# Reading an antibody's interface with a polyketide synthase

The starting design is an antibody Fv that sits across helices and a loop of its target, a polyketide synthase.

Target sequence: MTDRTVDVRVSGEDIERWLMERVSYYLETAVGEIDPGVSLAEYGLESVYAFALCGDIEDKLGVTVEPTLVWDVDTVAALTVHLTGLVAELPSA

Starting design: VH: QVQLVQSGAEVKKPGASVKVSCKASGYTFTDGTMNWVRQAPGQGLEWMGEISAATGITMYDEKFQGRVTMTRDTSISTAYMELSRLRSDDTAVYYCARLHHSVKRSDEYWGQGTTVTVSS VL: DIQMTQSPSFLSASVGDRVTITCRASQSISNALAWYQQKPEKAPKRLIYKASTLQSGVPSRFSGSGSGTEFTLTISSLQPEDFATYYCQQYESYPYTFGQGTKLEIK

Predicted structure:
């Protein structure tokens, strides 16, 4: 798979949209049933999928994250803010 | 008793901006998102975007990107939608809405609508 | 973007008729489909969510069915107060698009 490096700084909106869609996939629930401000634990996100989501994040954004990230920063909205900061710190070239 | 109360009607010229407010009461404002939906005269409903009340992070329909800004002030439980560079085809009623779709939580509340008229 | 197409755009029917309105999604939305009723100069009111779940307080003559890409709203015995415009909306993925609407007039 070609790593799609950040070709124009990925916006917070782009990250949140993607995260909502990935969380929707793992929860098998519609995007519109998920509130980005509500804890993923309240939606019952199982630990195997939280770990898989960390891998997806690394693959998509080219960042390195702790495998516990999703529990430590446990809403889509908070994850978005955190990841936007990590992406902004990536080397451009 | 949940209420969403919107600001009053606006008349604007093309090129101006409008900012519509939506004051929420009767629930924990930071619990959920606020949707904005508009409807031009004689036309259908059009979803514009949403804002997370807790974090202020927004999601816009692409057709409004660059012209719409959604914000909120948690201290007064109020959401805002601002639309810039207005055109005559932005004439519409603008609604705020709180919408939940899960079986466990299926809340639905709409503001009364705010008429924005853009005339040259 | 997922496009939602309703049919018919306009429908005229008599009190007591069985009325069916359809909604097609341009790609699968599973069951993430809501139906709204809107009377003139009023905010919309949700009748159904999750394709077939009736909103609390909505009369049982309204029902919804379908999944994937094809959905129907049925009014089993049309009442005078059902004169309105009906919209479907998908919430499977952003943006949460509406159908163009079906205007129901009662003869």
């Amino acid at each position: 798979m070609t790593d799609r490096t950040v070709d124009v700084r990925v916006s917070g909106e782009d990250i949140e949209r993607w995260l909502m869609e990935r969380v929707s996939y793992y929860l098998e629930t519609a995007v519109g049933e998920i509130d980005p401000g509500v804890s993923l634990a309240e939606y019952g996100l199982e630990s195997v999928y939280a770990f898989a989501l960390c891998g997806d994040i690394e693959d998509k954004l080219g960042v390195t994250v702790e495998p516990t990230l999703v529990w430590d920063v446990d809403t889509v909205a908070a994850l978005t803010v955190h990841l936007t900061g990590l992406v902004a710190e990536l080397p451009s070239a | 008793q949940v209420q969403l109360v919107q600001s009053g009607a606006e008349v604007k010229k093309p090129g101006a901006s409008v900012k519509v407010s939506c004051k929420a009461s009767g629930y924990t404002f930071t619990d959920g998102t606020m949707n904005w939906v508009r409807q031009a005269p004689g036309q259908g409903l059009e979803w514009m975007g949403e804002i997370s009340a807790a974090t202020g992070i927004t999601m816009y329909d692409e057709k409004f990107q660059g012209r719409v800004t959604m914000t909120r002030d948690t201290s007064i439980s109020t959401a805002y939608m601002e639309l810039s560079r207005l055109r005559s085809d932005d004439t519409a009623v603008y609604y705020c809405a709180r919408l939940h779709h899960s079986v466990k939580r299926s809340d639905e509340y709409w503001g009364q609508g705010t008429t924005v008229t853009v005339s040259s | 973007d997922i496009q939602m197409t309703q049919s018919p755009s306009f429908l005229s029917a008599s009190v007591g008729d069985r009325v069916t309105i359809t909604c097609r999604a341009s790609q699968s939305i599973s069951n993430a489909l809501a139906w709204y009723q809107q009377k003139p100069e009023k905010a919309p009111k949700r009748l159904i969510y999750k394709a077939s779940t009736l909103q609390s307080g909505v009369p049982s003559r309204f029902s919804g069915s379908g999944s994937g890409t094809e959905f129907t709203l049925t009014i089993s015995s049309l009442q005078p107060e059902d004169f309105a415009t009906y919209y479907c909306q998908q919430y499977e993925s952003y943006p949460y698009t509406f159908g163009q609407g079906t205007k129901l007039e009662i003869k």

Numbering is sequential along each chain. Heavy CDR2 rests on the target's helices around E13, E16 and T80, while light CDR3 follows target A30 to E33. Every structure and shift in binding here comes from computation, not measurement. Each variant is compared with its parent sequence, the best design so far.

## Light Y94D

Q: Does light Y94D favour binding or disfavour it?

A: It strongly disfavours predicted binding. The tyrosine lies against target R17, M20 and V31, a surface that a short, charged aspartate probably covers poorly. The variant cannot be placed reliably.

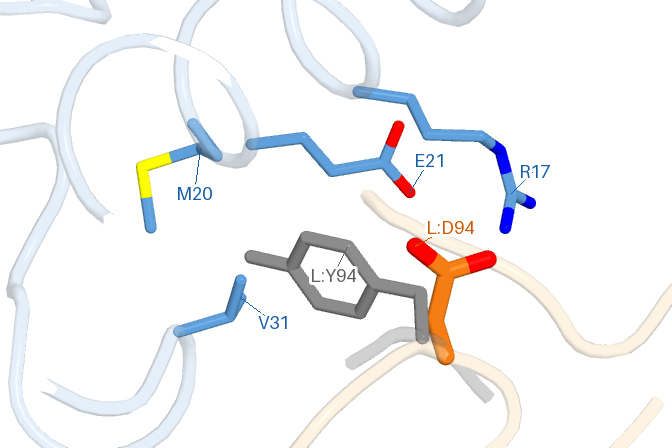
Light Y94D overlaid on the parent's pose near target R17, M20 and V31, with the old side chain gray, the new orange and the target blue. Here and below, any dashes link polar atoms that lie close in one sampled model; the text follows the consensus of the predictions, so the two can differ.

## Heavy G32N + light A32Y

Q: Is binding better after heavy G32N + light A32Y, or not?

A: It is predicted to be much worse. The glycine's backbone hydrogen-bonds to target D35, and the alanine grazes target A30. Larger residues may crowd either spot, but there is no dependable structure to check.

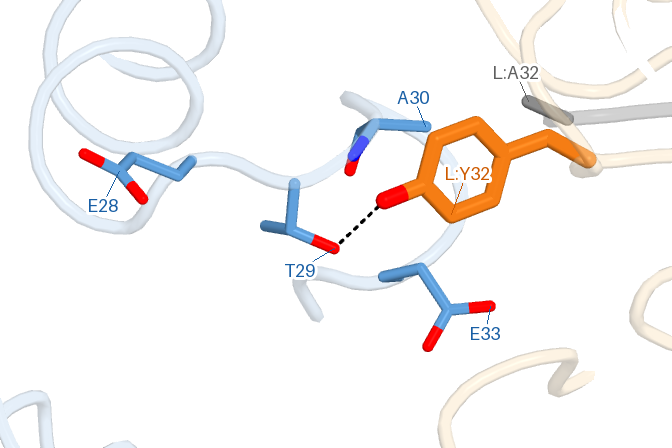
Light A32Y beside target T29, A30 and E33.

## Heavy I57F + light E92M

Q: Does heavy I57F + light E92M reduce the binder's hold?

A: No, the modelled hold becomes firmer, and both changes carry forward. Phenylalanine keeps target E16 and T80 while trading A77 for G12 and V81. Methionine retains the backbone bond to target V31 and adds contact with A30. Better packing or less negative charge against an acidic target could explain the gain.

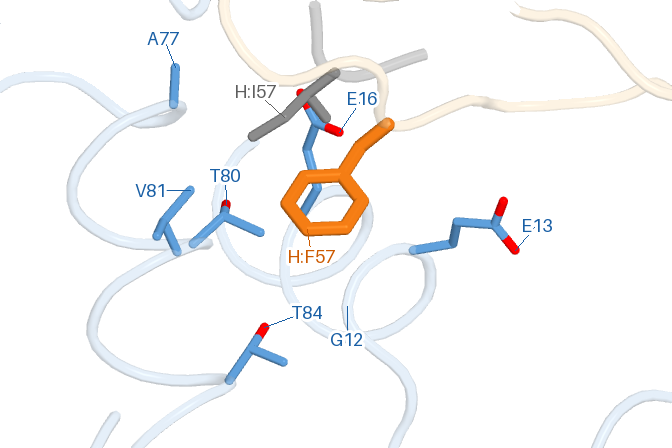
Heavy I57F among target G12, E16, T80 and V81.

## Heavy H101F

Q: How would you describe the impact of heavy H101F?

A: Positive, by prediction, so it joins the parent sequence. Histidine's hydrogen bond to the backbone of target G32 gives way to phenylalanine resting on that glycine, whose exposed backbone may suit a flat, nonpolar ring. Target E33 now meets heavy S102 instead of light Y91.

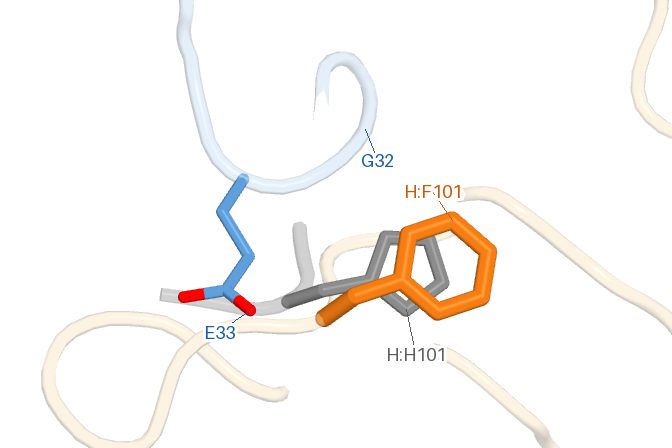
Heavy H101F next to target G32 and E33.

## Light A32T

Q: Is light A32T likely to hurt the interaction?

A: Yes, it is predicted to hurt badly, and no convincing pose emerges. Alanine only brushes target A30, so the space may be too tight for branched threonine, consistent with the earlier variant carrying tyrosine here.

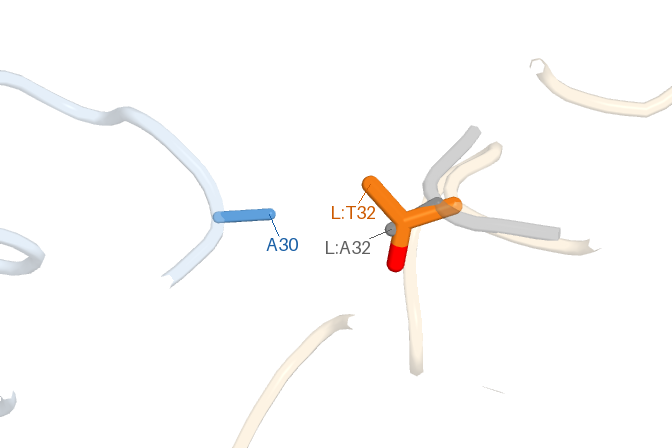
Light A32T near target A30.

## Heavy H100R + R105H

Q: Does heavy H100R + R105H represent an improvement?

A: Yes, a computed improvement, and both changes stay. Heavy H100 has no lasting contact, whereas arginine lies against target D35 and takes over the salt bridge from heavy R105. The new H105 hydrogen-bonds to target E42. Elsewhere, hydrogen bonds form to target G37 and E16, while bonds to E13 and a contact with M20 disappear.

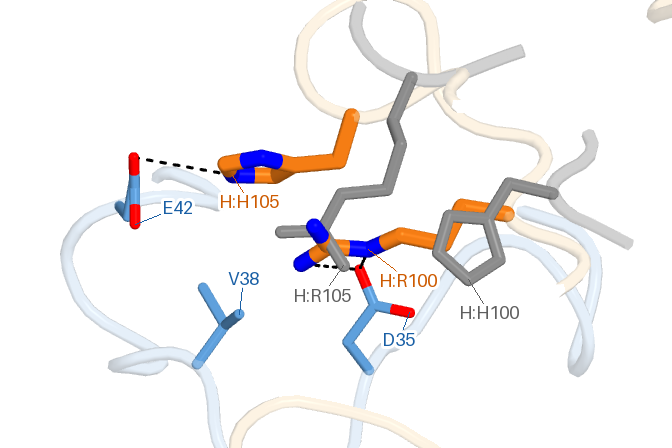
Heavy H100R + R105H with target D35, V38 and E42.

## Heavy D31K + S102H

Q: Does heavy D31K + S102H favour binding or disfavour it?

A: It disfavours binding in the model. Histidine keeps serine's contact with target E33 and adds Y43, but lysine loses aspartate's backbone bond to target G37. Heavy S52 also releases target E16. Those lost bonds may outweigh the added packing.

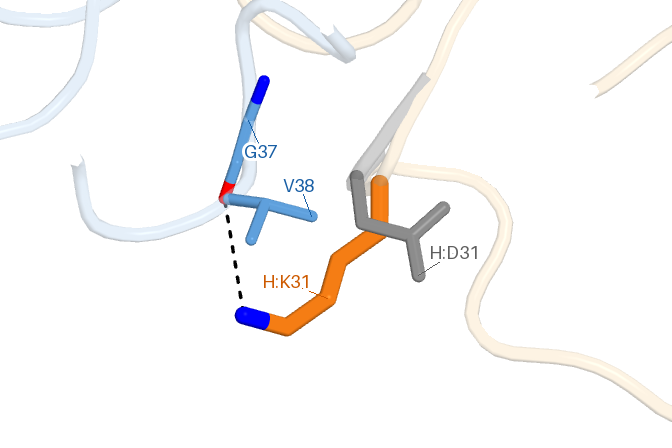
Heavy D31K beside target G37 and V38.

## Light Y91R

Q: Is binding better after light Y91R, or not?

A: No, predicted binding is far worse. Tyrosine spans target A30, G32 and E33, while arginine engages only G32. Heavy R100 also loses its salt bridge to target D35. Even on an acidic surface, positive charge seems no substitute for this ring.

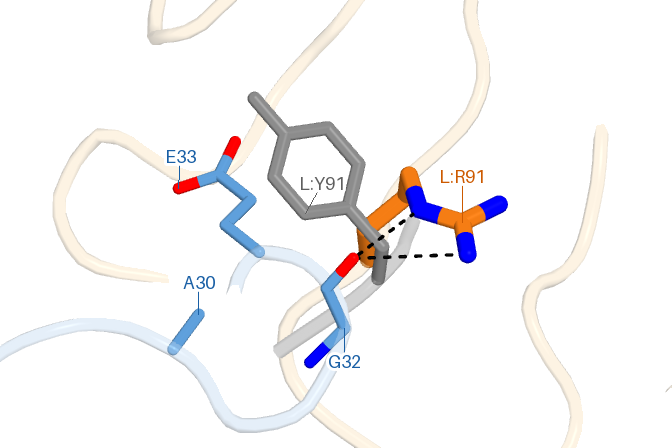
Light Y91R with target A30, G32 and E33.

## Heavy R100S

Q: Does heavy R100S loosen the hold on the target?

A: Yes, the computed hold is greatly reduced. Serine scarcely reaches target D35, giving up arginine's packing and salt bridge. Heavy R98 pairs with D35 instead, apparently without making up the loss.

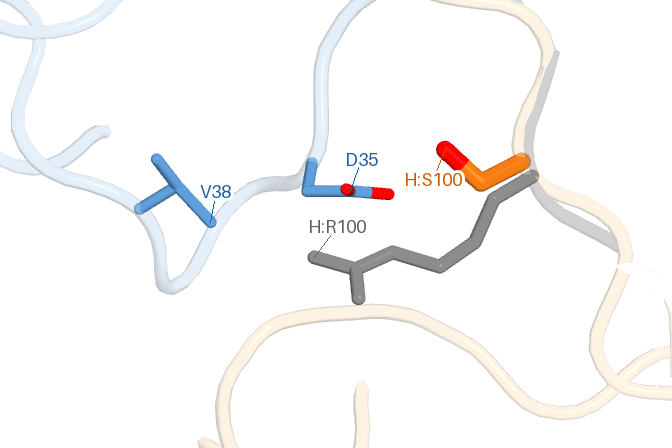
Heavy R100S near target D35 and V38.

## Heavy S102Y

Q: How would you describe the impact of heavy S102Y?

A: Negligible, the prediction suggests, so serine stays. Tyrosine keeps target E33 and reaches Y43, but light K50 loses its salt bridge to E33. The effects may cancel.

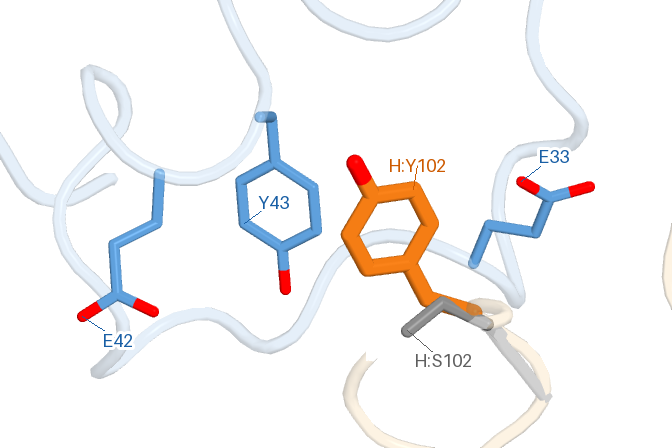
Heavy S102Y among target E33, E42 and Y43.

## Heavy S52F + light Y96D

Q: Is heavy S52F + light Y96D likely to hurt the interaction?

A: Yes, it is expected to. Phenylalanine exchanges serine's hydrogen bond to target E16 for packing against E16, M20 and P36. Aspartate gives up tyrosine's contacts with target V31 and G32, including a hydrogen bond. Either change could be responsible.

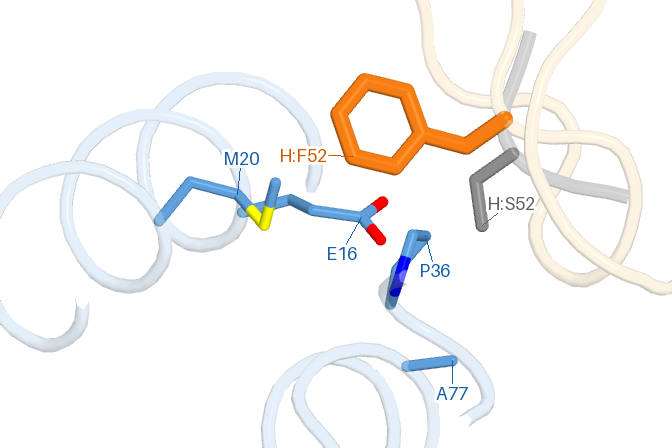
Heavy S52F amid target E16, M20 and P36.

## Heavy S102I + light Y94R

Q: Does heavy S102I + light Y94R represent an improvement?

A: No, a large predicted regression. Isoleucine adds target Y43 to serine's contact with E33. Arginine keeps target V31 and forms a salt bridge with E16, but leaves R17, and the heavy chain loses hydrogen bonds to E16 and G37. Arginine may compete for E16, though its effect is not isolated.

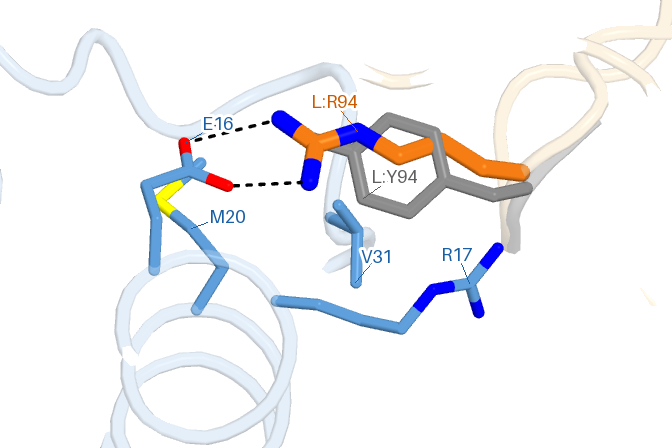
Light Y94R with target E16, R17 and V31.

## Heavy T58A

Q: Does heavy T58A favour binding or disfavour it?

A: It favours predicted binding and enters the parent sequence. Both residues merely skim target E13. Heavy T55 gains packing against target E16, but the contacts offer no clear explanation.

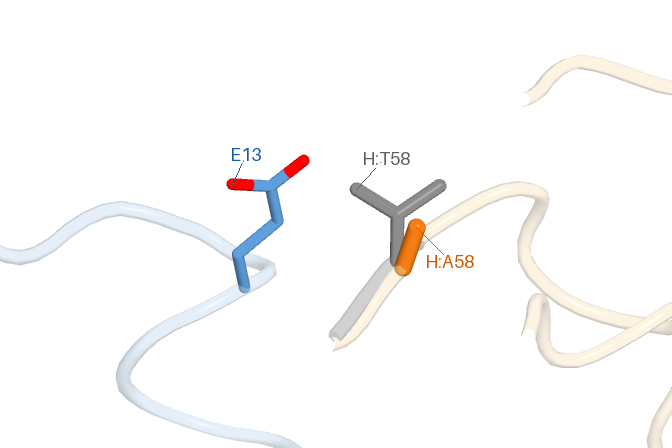
Heavy T58A near target E13.

## Light S93A

Q: Is binding better after light S93A, or not?

A: It is essentially unchanged in the model, and serine remains. Either residue makes only glancing contact with target V31, so the hydroxyl probably contributes little.

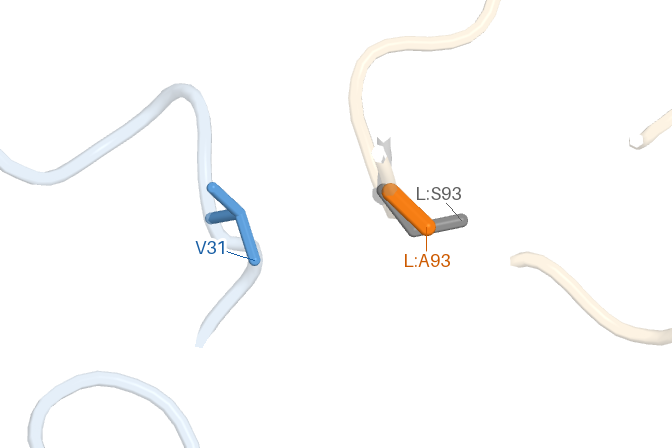
Light S93A beside target V31.

## Heavy R100I + light S93V

Q: Does heavy R100I + light S93V weaken the binder's hold?

A: Yes, the predicted hold drops sharply. Valine, like serine, hardly meets target V31, while isoleucine loses arginine's packing and salt bridge with target D35. Some contacts with target G37 and E16 also go. Given heavy R100S, the missing arginine is the likelier cause.

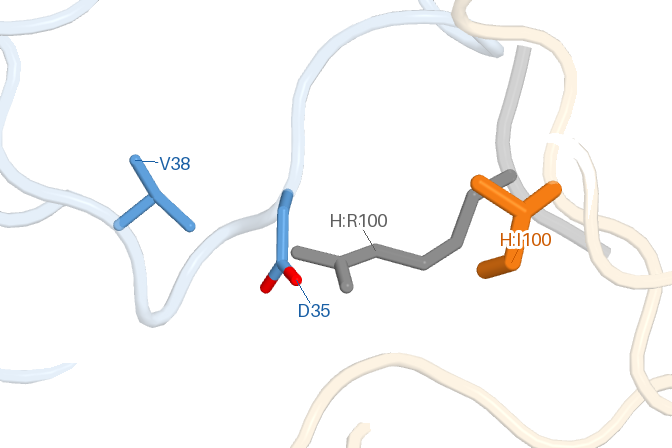
Heavy R100I near target D35 and V38.

## What this target wants

The best design carries heavy I57F + T58A + H100R + H101F + R105H and light E92M. It is predicted to bind far better than the start, with a confidently modelled interface.

Final design: VH: QVQLVQSGAEVKKPGASVKVSCKASGYTFTDGTMNWVRQAPGQGLEWMGEISAATGFAMYDEKFQGRVTMTRDTSISTAYMELSRLRSDDTAVYYCARLRFSVKHSDEYWGQGTTVTVSS VL: DIQMTQSPSFLSASVGDRVTITCRASQSISNALAWYQQKPEKAPKRLIYKASTLQSGVPSRFSGSGSGTEFTLTISSLQPEDFATYYCQQYMSYPYTFGQGTKLEIK

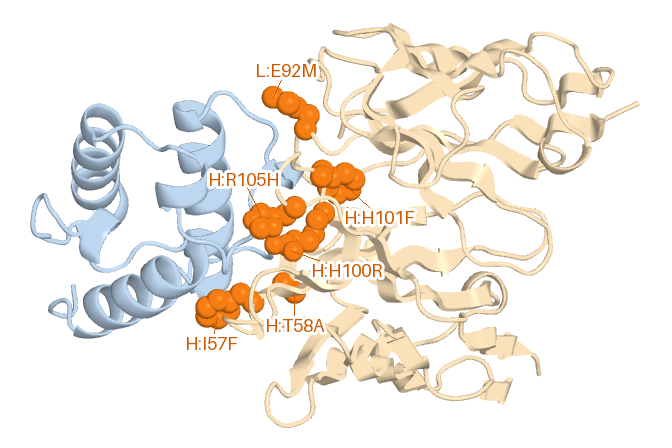
The final complex, with the target pale blue, the binder pale orange and side chains that differ from the start as orange spheres.

The predictions favour aromatic cover over target A30 to E33, supplied by light Y91, Y94 and Y96 and heavy F101, together with an arginine at heavy 100 to pair with target D35. They also favour heavy F57 on the helices, light M92 by target A30 and heavy H105 by target E42, although each is tested only as part of a pair.

Small residues appear to suit light 32 and heavy 58, and the hydrogen bonds from heavy D31 to target G37 and from heavy S52 and T55 to target E16 look worth preserving. Extra bulk at heavy 102 brings no evident benefit. Above all, the predictions argue against enlarging light A32, swapping the light CDR3 tyrosines for charged residues, or giving up heavy R100.